# Fitting a minibinder to NusB

A binder for this site on NusB, a transcription antitermination protein from Chloroflexota, faces a problem of mixed chemistry. Leucine, isoleucine and aromatic side chains lie beside acidic residues, histidines and serine-rich loops. Covering the nonpolar surface is favorable, but a polar group that loses its water in the process generally needs a new partner.

Target sequence: MGVTQKPEIFTNMLRRNRSKGRSLALQTLFEIDLTKHHMDDVLGHLMVESDLDENHLKFAREIVFGVLDKKKQIDSLIAECATEREVGDLSSLDKSVLRMGILELLDFSDTPPKVVVNEAVELAKIYGSDNSYKFVNGVLGSVLQKLKIKE

Starting minibinder, 89 residues: MSEKEKRKKLYRKLARELRDKAYKKAMQLSNIAPEEEAAKLFEEIQKLNEELNKLLEETDDIDEGFKEYLEKMEKIKKKIEELKEKQKQ

This is the structural model for those sequences.
Amino acid sequence: MGVTQKPEIFTNMLRRNRSKGRSLALQTLFEIDLTKHHMDDVLGHLMVESDLDENHLKFAREIVFGVLDKKKQIDSLIAECATEREVGDLSSLDKSVLRMGILELLDFSDTPPKVVVNEAVELAKIYGSDNSYKFVNGVLGSVLQKLKIKE
Amino acid sequence: MSEKEKRKKLYRKLARELRDKAYKKAMQLSNIAPEEEAAKLFEEIQKLNEELNKLLEETDDIDEGFKEYLEKMEKIKKKIEELKEKQKQ
Repeated sequence: MGVTQKPEIFTNMLRRNRSKGRSLALQTLFEIDLTKHHMDDVLGHLMVESDLDENHLKFAREIVFGVLDKKKQIDSLIAECATEREVGDLSSLDKSVLRMGILELLDFSDTPPKVVVNEAVELAKIYGSDNSYKFVNGVLGSVLQKLKIKE
Repeated sequence: MSEKEKRKKLYRKLARELRDKAYKKAMQLSNIAPEEEAAKLFEEIQKLNEELNKLLEETDDIDEGFKEYLEKMEKIKKKIEELKEKQKQ
């Protein structure tokens, strides 16, 4: 009886699917920022060979396009909220995680802000330095306040 | 699906997993080493996987090519470890 357990199983599948899409988006943004390769080339080699389904890939592409389209707005928010550091002095990883999280806060209203922040913190724990997750958490908390987003 | 097609599918899956692990290590390295070193590693990993995927697409005699891929990927892992040691000095 798939219908009676469908809401919980469906919610868990959506959460796992979104996390995989975020990981792919992070790797893409990091490579673009680090190497200056064209987005189409980076997406091609990362996404064509992925075992992710099309929904993950679509989600990842939307994040990547959104970040690149709004990069100046996003970086301005980072500069305002990470007041003791220049954006250019941040590692490519920390920048990529923050850009992605802020893009989701700006454009993905159907994702709860707490989820966006928690997913960004988890990515920073996986890929970042020992202190990246605390920094990411602090900056995104400040962005929430600046954007007047309720938890 | 033929046995050759099944083996190609397996090798694609294994190569994707090794690529993702190597990318993760290179991303972590970028926190302690110059980012140009991480960028070069990304390019090497990308090229290696593209060469394997071309081999898998163009031939059926793929076992030696995959063995060579594994050896080259191991060299990339060692290069990452060398760069990590260099930065700790």

Every structure and every effect on binding described here comes from a computational prediction rather than a laboratory test.

The binder meets the target with helices 1 and 2. Along helix 1, binder R16 and R19 form salt bridges with target D51 and E49, respectively, and binder M27 sits among target L26, Q27, F30 and Y127. Helix 2 runs past target L34, H37 and H45. Each mutant is made from, and compared with, the best design so far, called the parent sequence. Mutations always refer to the binder.

## 1. A39L, F42Y and T59G

Introducing A39L, F42Y and T59G into the binder decreases its predicted affinity. In the parent, helix 2 places A39 against target L34 and F42 against target F30 and E31, while binder loop residue T59 has no steady contact. The mutant adds bulk at the interface and flexibility in the loop. It cannot be placed reliably on the target, so the cause is unresolved, and it is discarded.

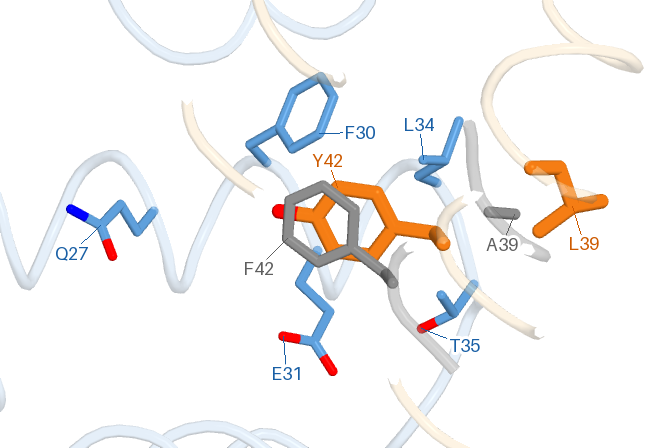
F42Y and A39L near target F30, E31 and L34, with old side chains in gray, new ones in orange and target residues in blue. Throughout, dashed lines are the polar contacts of just the one model drawn; the text follows the consensus of the predictions, so the two can differ.

## 2. K24L, N31H and E35Y

With K24L, N31H and E35Y, the binder is expected to bind less tightly. Parent K24 lies against target I126 and Y127, while parent N31 and E35 hydrogen-bond to the target's Y127 backbone and S92, respectively. Larger rings may fit these polar sites poorly, although the mutant's own contacts are uncertain. The parent sequence is kept.

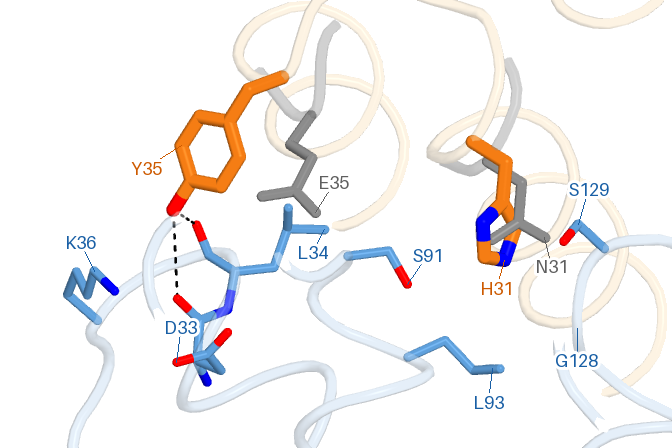
N31H and E35Y near target L34, S91, G128 and S129.

## 3. R19P and E50L

The R19P/E50L mutant's predicted affinity sinks below that of the parent sequence, which is retained. Besides its salt bridge, binder R19 hydrogen-bonds to the backbone of target H45 and touches target L46; binder E50 has no lasting contact. Proline removes the charge and tends to break helices, a plausible cause that this pair does not isolate.

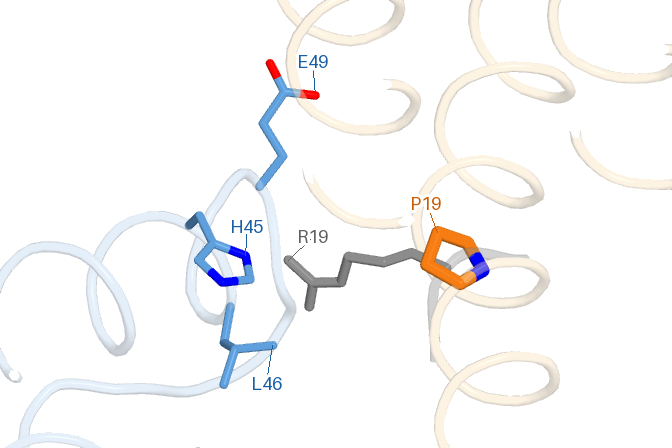
R19P near target H45, L46 and E49.

## 4. A39V and N49Q

Introducing A39V and N49Q lowers the computed affinity, and neither is kept. Of these helix 2 residues, only A39 steadily touches the target, at L34. Valine branches close to the backbone and suits a helix less well than alanine, but no dependable model of the complex confirms this as the cause.

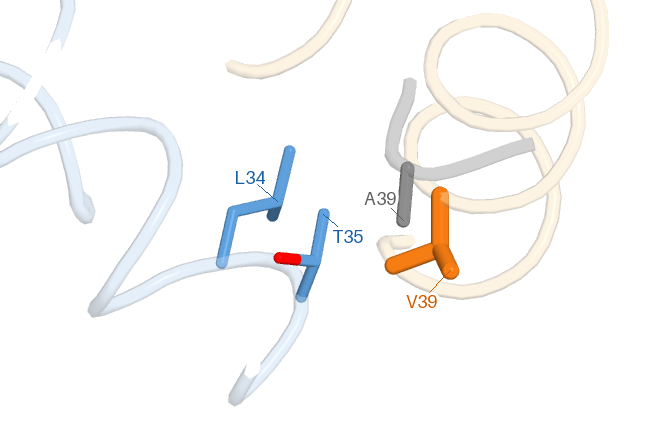
A39V beside target L34 and T35.

## 5. N31S and K72F

With N31S and K72F, binding is expected to weaken, so the parent stands. Serine may be too short to reproduce the hydrogen bond from binder N31 to the backbone of target Y127, though the value of that bond is untested here. K72F, on helix 3 and without steady target contact in the parent, could instead affect the fold. The mutant's placement is too uncertain to decide.

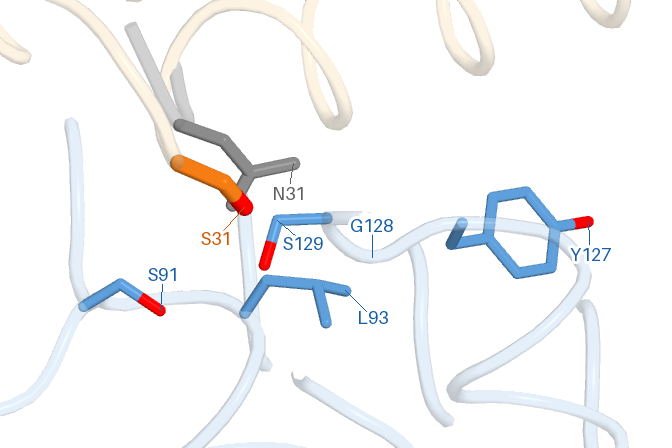
N31S near target Y127, G128 and S129.

## 6. R19Y

The R19Y mutant's modelled affinity falls below the parent's, and it is set aside. This single mutation isolates position 19. Tyrosine can hydrogen-bond but has no positive charge to pair with target E49. Loss of the salt bridge is a reasonable inference, although the ring's position is unresolved.

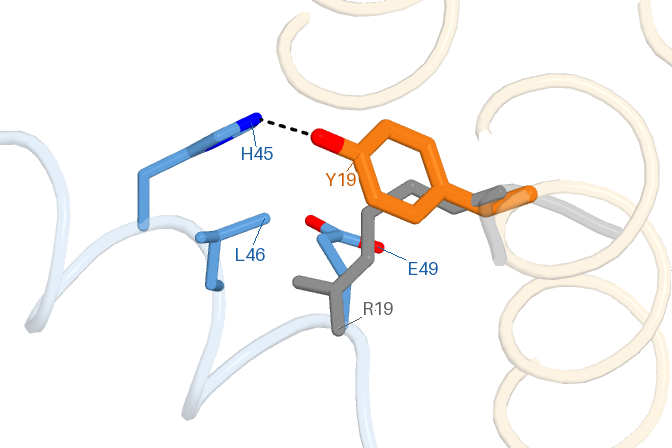
R19Y beside target H45, L46 and E49.

## 7. E50P

Introducing E50P reduces the predicted affinity, and the parent is kept. Binder E50 has no steady target partner, so lost contacts do not explain this. Proline lacks the amide hydrogen needed for helical hydrogen bonding and probably distorts helix 2, which carries several interface residues.

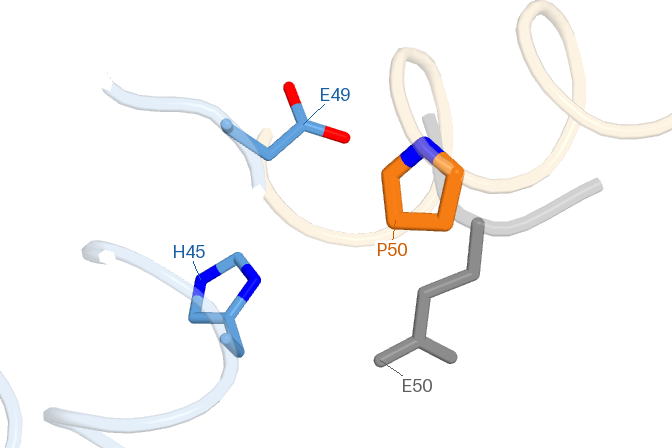
E50P with target H45 and E49.

## 8. N53K

With N53K, the binder is expected to bind about as tightly as before. Parent N53, on helix 2, hydrogen-bonds to target E49. Lysine could in principle form a salt bridge there, but no reliable bound arrangement emerges to show one. The parent sequence stays.

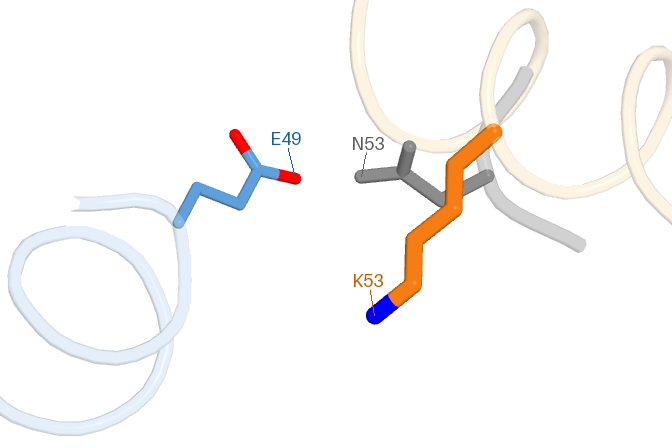
N53K near target E49.

## 9. A39L, Q46L and Y69F

The A39L/Q46L/Y69F mutant's predicted affinity drops below the parent's. Binder A39 and Q46 originally touch target L34 and H45, respectively, while Y69 on binder helix 3 has no steady contact. All three mutations increase hydrophobicity, but without a trustworthy complex their effects cannot be separated. The set is dropped.

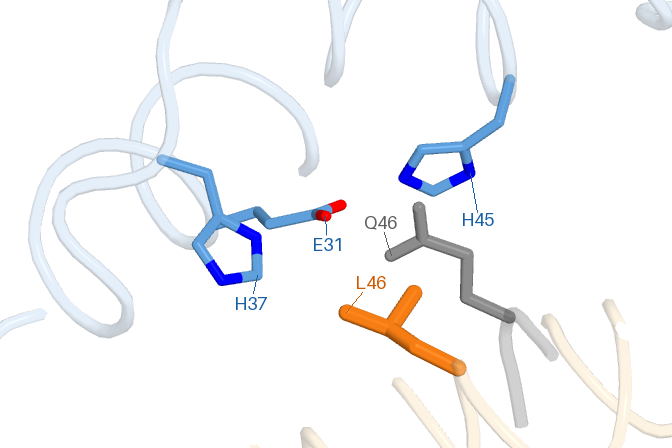
Q46L near target E31, H37 and H45.

## 10. R19W

Introducing R19W decreases the computed affinity. Tryptophan's contacts cannot be assigned, but like proline and tyrosine it offers no charge to target E49. Together these mutants suggest that this acidic spot favors a long, flexible, positive side chain. Arginine stays.

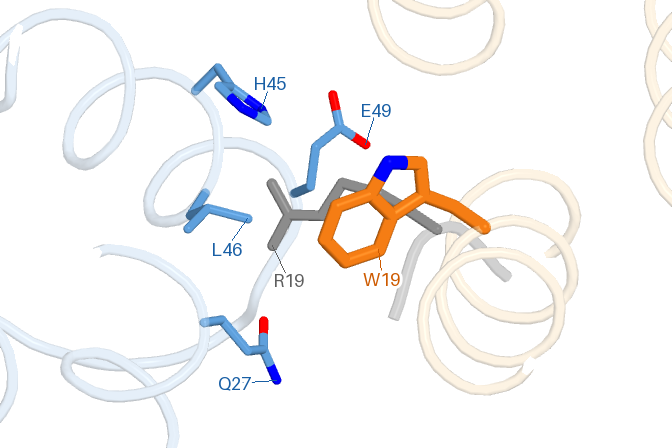
R19W near target Q27, H45, L46 and E49.

## 11. S30R, A38Q and Q46R

With S30R, A38Q and Q46R, the binder is expected to bind less tightly, and the parent is retained. Binder S30 rests on target F30, binder A38 grazes target L34, and binder Q46 meets target H45. Each replacement is larger, so crowding or charge beside nonpolar surface may be responsible, though the new geometry is uncertain.

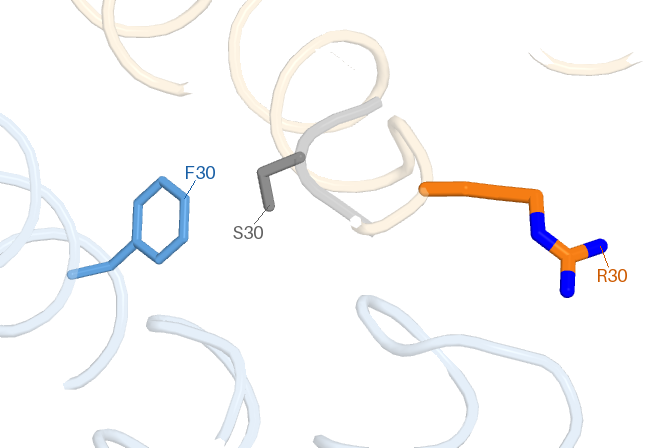
S30R beside target F30, with the mutant laid onto the parent's pose.

## 12. N31A, E35D and F42Y

The N31A/E35D/F42Y mutant's predicted affinity rises above the parent's, and it becomes the new parent sequence. Binder A31 gives up the hydrogen bond to the backbone of target Y127 but still lies against target G128 and S129. Binder D35 keeps contact with target L34 and a hydrogen bond to target S92, losing the bond to that serine's backbone. Binder Y42 retains target F30 and E31 and now also reaches L34.

A compact fit at the loop and broader aromatic packing may outweigh the lost bonds, but no single mutation can take the credit. F42Y also appears in mutant 1, with different companions and the opposite outcome.

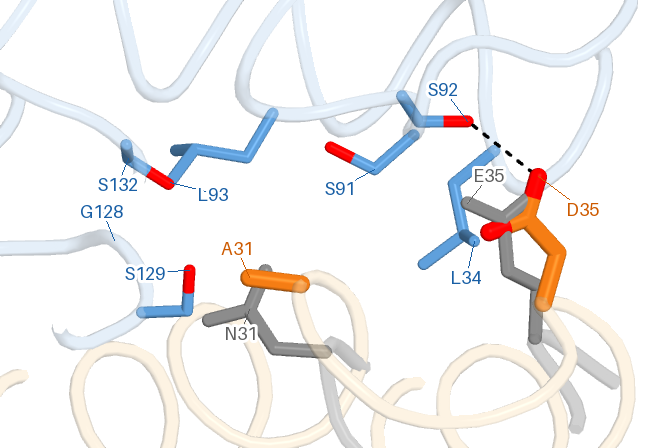
N31A and E35D near target L34, S92, G128 and S129.

## 13. K24A, Q28S and S30A

Introducing K24A, Q28S and S30A greatly decreases the predicted affinity. In the parent, K24 lies along target I126 and Y127, Q28 hydrogen-bonds to the backbone of both, and S30 touches target F30. Trimming all three side chains probably strips helix 1 of packing surface and polar reach. No credible complex results, and the mutant is discarded.

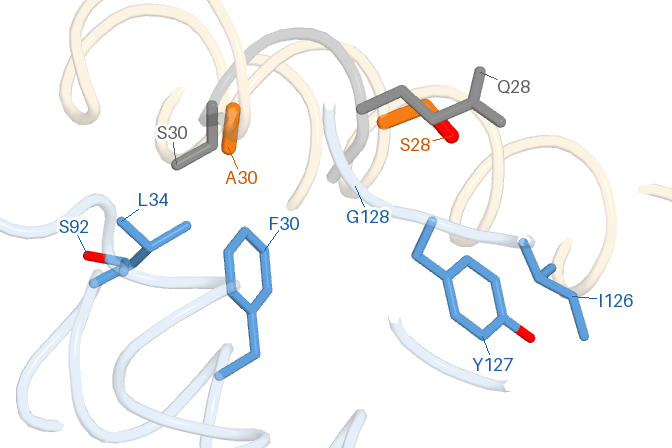
Q28S and S30A near target F30, I126 and Y127.

## 14. K24V, A31I and E43Y

With K24V, A31I and E43Y, binding is expected to be far weaker, so the parent stands. Binder A31 sits against target G128 and S129, where a branched isoleucine may not fit. Valine may fall short of target I126 and Y127, while parent E43 only brushes target H37. These readings rest on the parent's contacts, since the mutant's are unresolved.

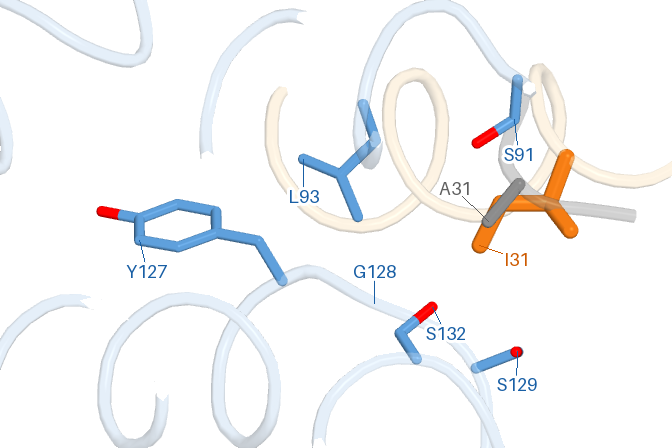
A31I near target L93, Y127, G128 and S129.

## 15. Q46L

The Q46L mutant's predicted affinity climbs far above the parent's, and the mutation is carried forward. Glutamine at this helix 2 position touches target H45; leucine touches both H45 and target E31. Neighbors adjust too. Binder Y42 gains a hydrogen bond to target E31, and binder Y23 trades contact with target H45 for a hydrogen bond to target E49. Binder R19 loses its bond to the H45 backbone and settles against E49.

Leucine favors helices and can cover the nonpolar stem of a glutamate, so it may seat the binder where the tyrosines can reach the carboxylates. Here the gain belongs to one mutation. Its presence in mutant 9 shows how a different parent or accompanying changes can hide a useful substitution.

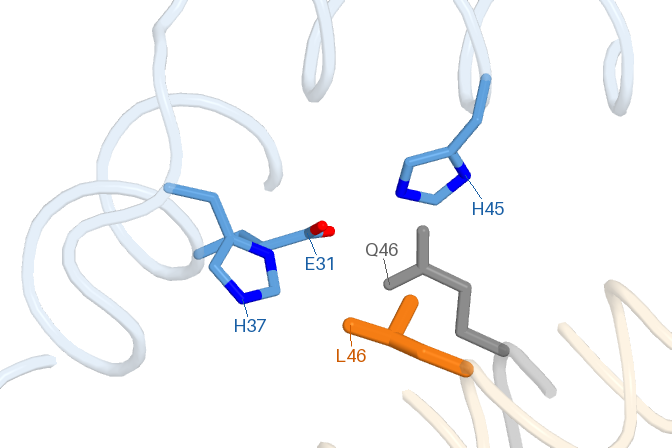
Q46L beside target E31, H37 and H45.

## 16. A39L and E50K

Introducing A39L and E50K increases the predicted affinity, and both enter the parent sequence. Binder L39 keeps alanine's contact with target L34 and extends to target T35. Meanwhile binder E43 loses contact with T35, and binder L46 with target H45. Binder K50, like the glutamate before it, has no steady partner.

Wider packing by leucine is one plausible explanation, and a more positive charge near an acidic target surface is another. A39L is never tested alone, and mutants 1 and 9 show that it does not guarantee a gain.

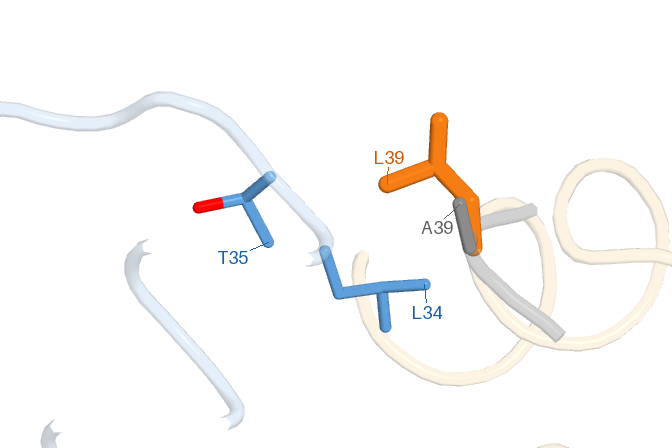
A39L beside target L34 and T35.

## 17. R19H, D35Y and N53H

With R19H, D35Y and N53H, the binder is expected to bind much less tightly. Parent R19 holds target E49 through a salt bridge, packing and a hydrogen bond to its backbone, which a shorter, mostly neutral histidine is unlikely to reproduce. Parent D35 touches target L34, and parent N53 only skims E49. Tyrosine at position 35 may also be too bulky, as suspected in mutant 2. With no reliable placement, the causes remain entangled, and the parent is kept.

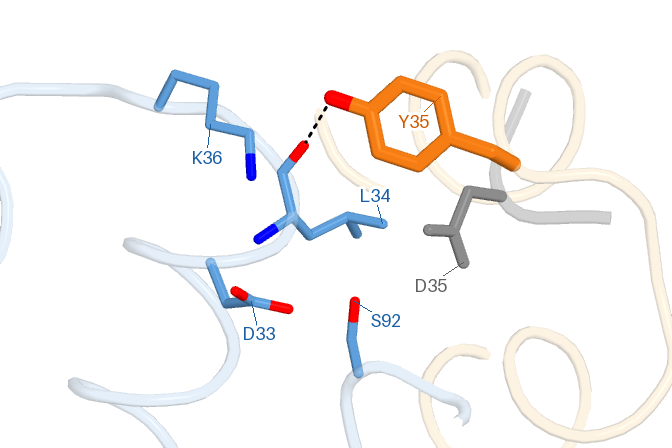
D35Y near target D33, L34, K36 and S92.

## 18. I32V and I80L

The I32V/I80L mutant's predicted affinity stays roughly level with the parent's. On helix 1, V32 touches target S129 just as isoleucine does, and position 80 on helix 3 has no steady contact before or after. These conservative changes appear to be tolerated, but they are not adopted.

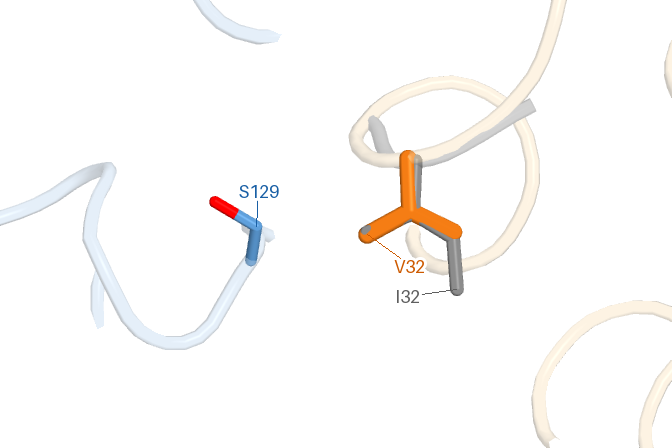
I32V beside target S129.

## What NusB asks of a binder

The best design is mutant 16, which carries N31A, E35D, A39L, F42Y, Q46L and E50K. Its interface is modelled with confidence, and it is predicted to bind far better than the starting design.

Final sequence: MSEKEKRKKLYRKLARELRDKAYKKAMQLSAIAPDEEALKLYEEILKLNKELNKLLEETDDIDEGFKEYLEKMEKIKKKIEELKEKQKQ

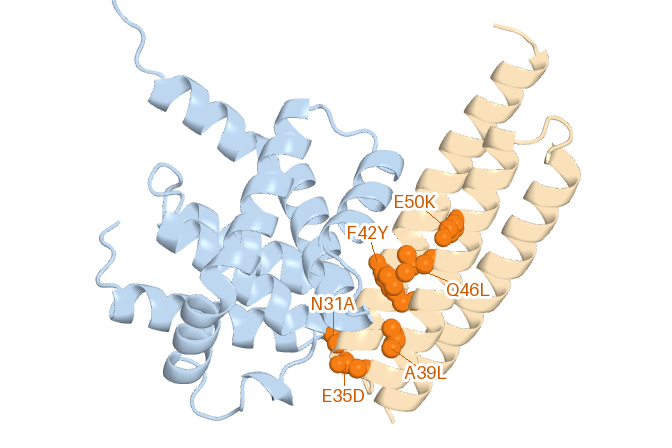
The whole final complex, with the target in pale blue, the binder in pale orange and side chains that differ from the start as orange spheres.

The predictions favor a nonpolar center with polar partners around it. On helix 1, binder M27, which is never varied, sits among target L26, Q27, F30, L93 and Y127. On helix 2, leucine at position 46, against target E31, has the clearest support. Binder L39 covers target L34 and T35, and binder Y42 combines ring packing with a hydrogen bond to target E31, although both enter alongside other mutations.

Around this center, the models favor arginine at binder position 19 for target E49, supported by binder R16 and Y23, while binder E43 hydrogen-bonds to target H37. Grouped mutations more tentatively favor long side chains at binder positions 24 and 28 for target I126 and Y127, small ones at 30 and 31, and a short acidic one at 35.

The predictions disfavor replacing binder R19 with a ring, putting proline in an interface helix, and trimming binder K24, Q28 and S30 together. Bulky residues at binder positions 30, 31 and 35 also appear best avoided, since every mutant that carries one is predicted to bind less tightly.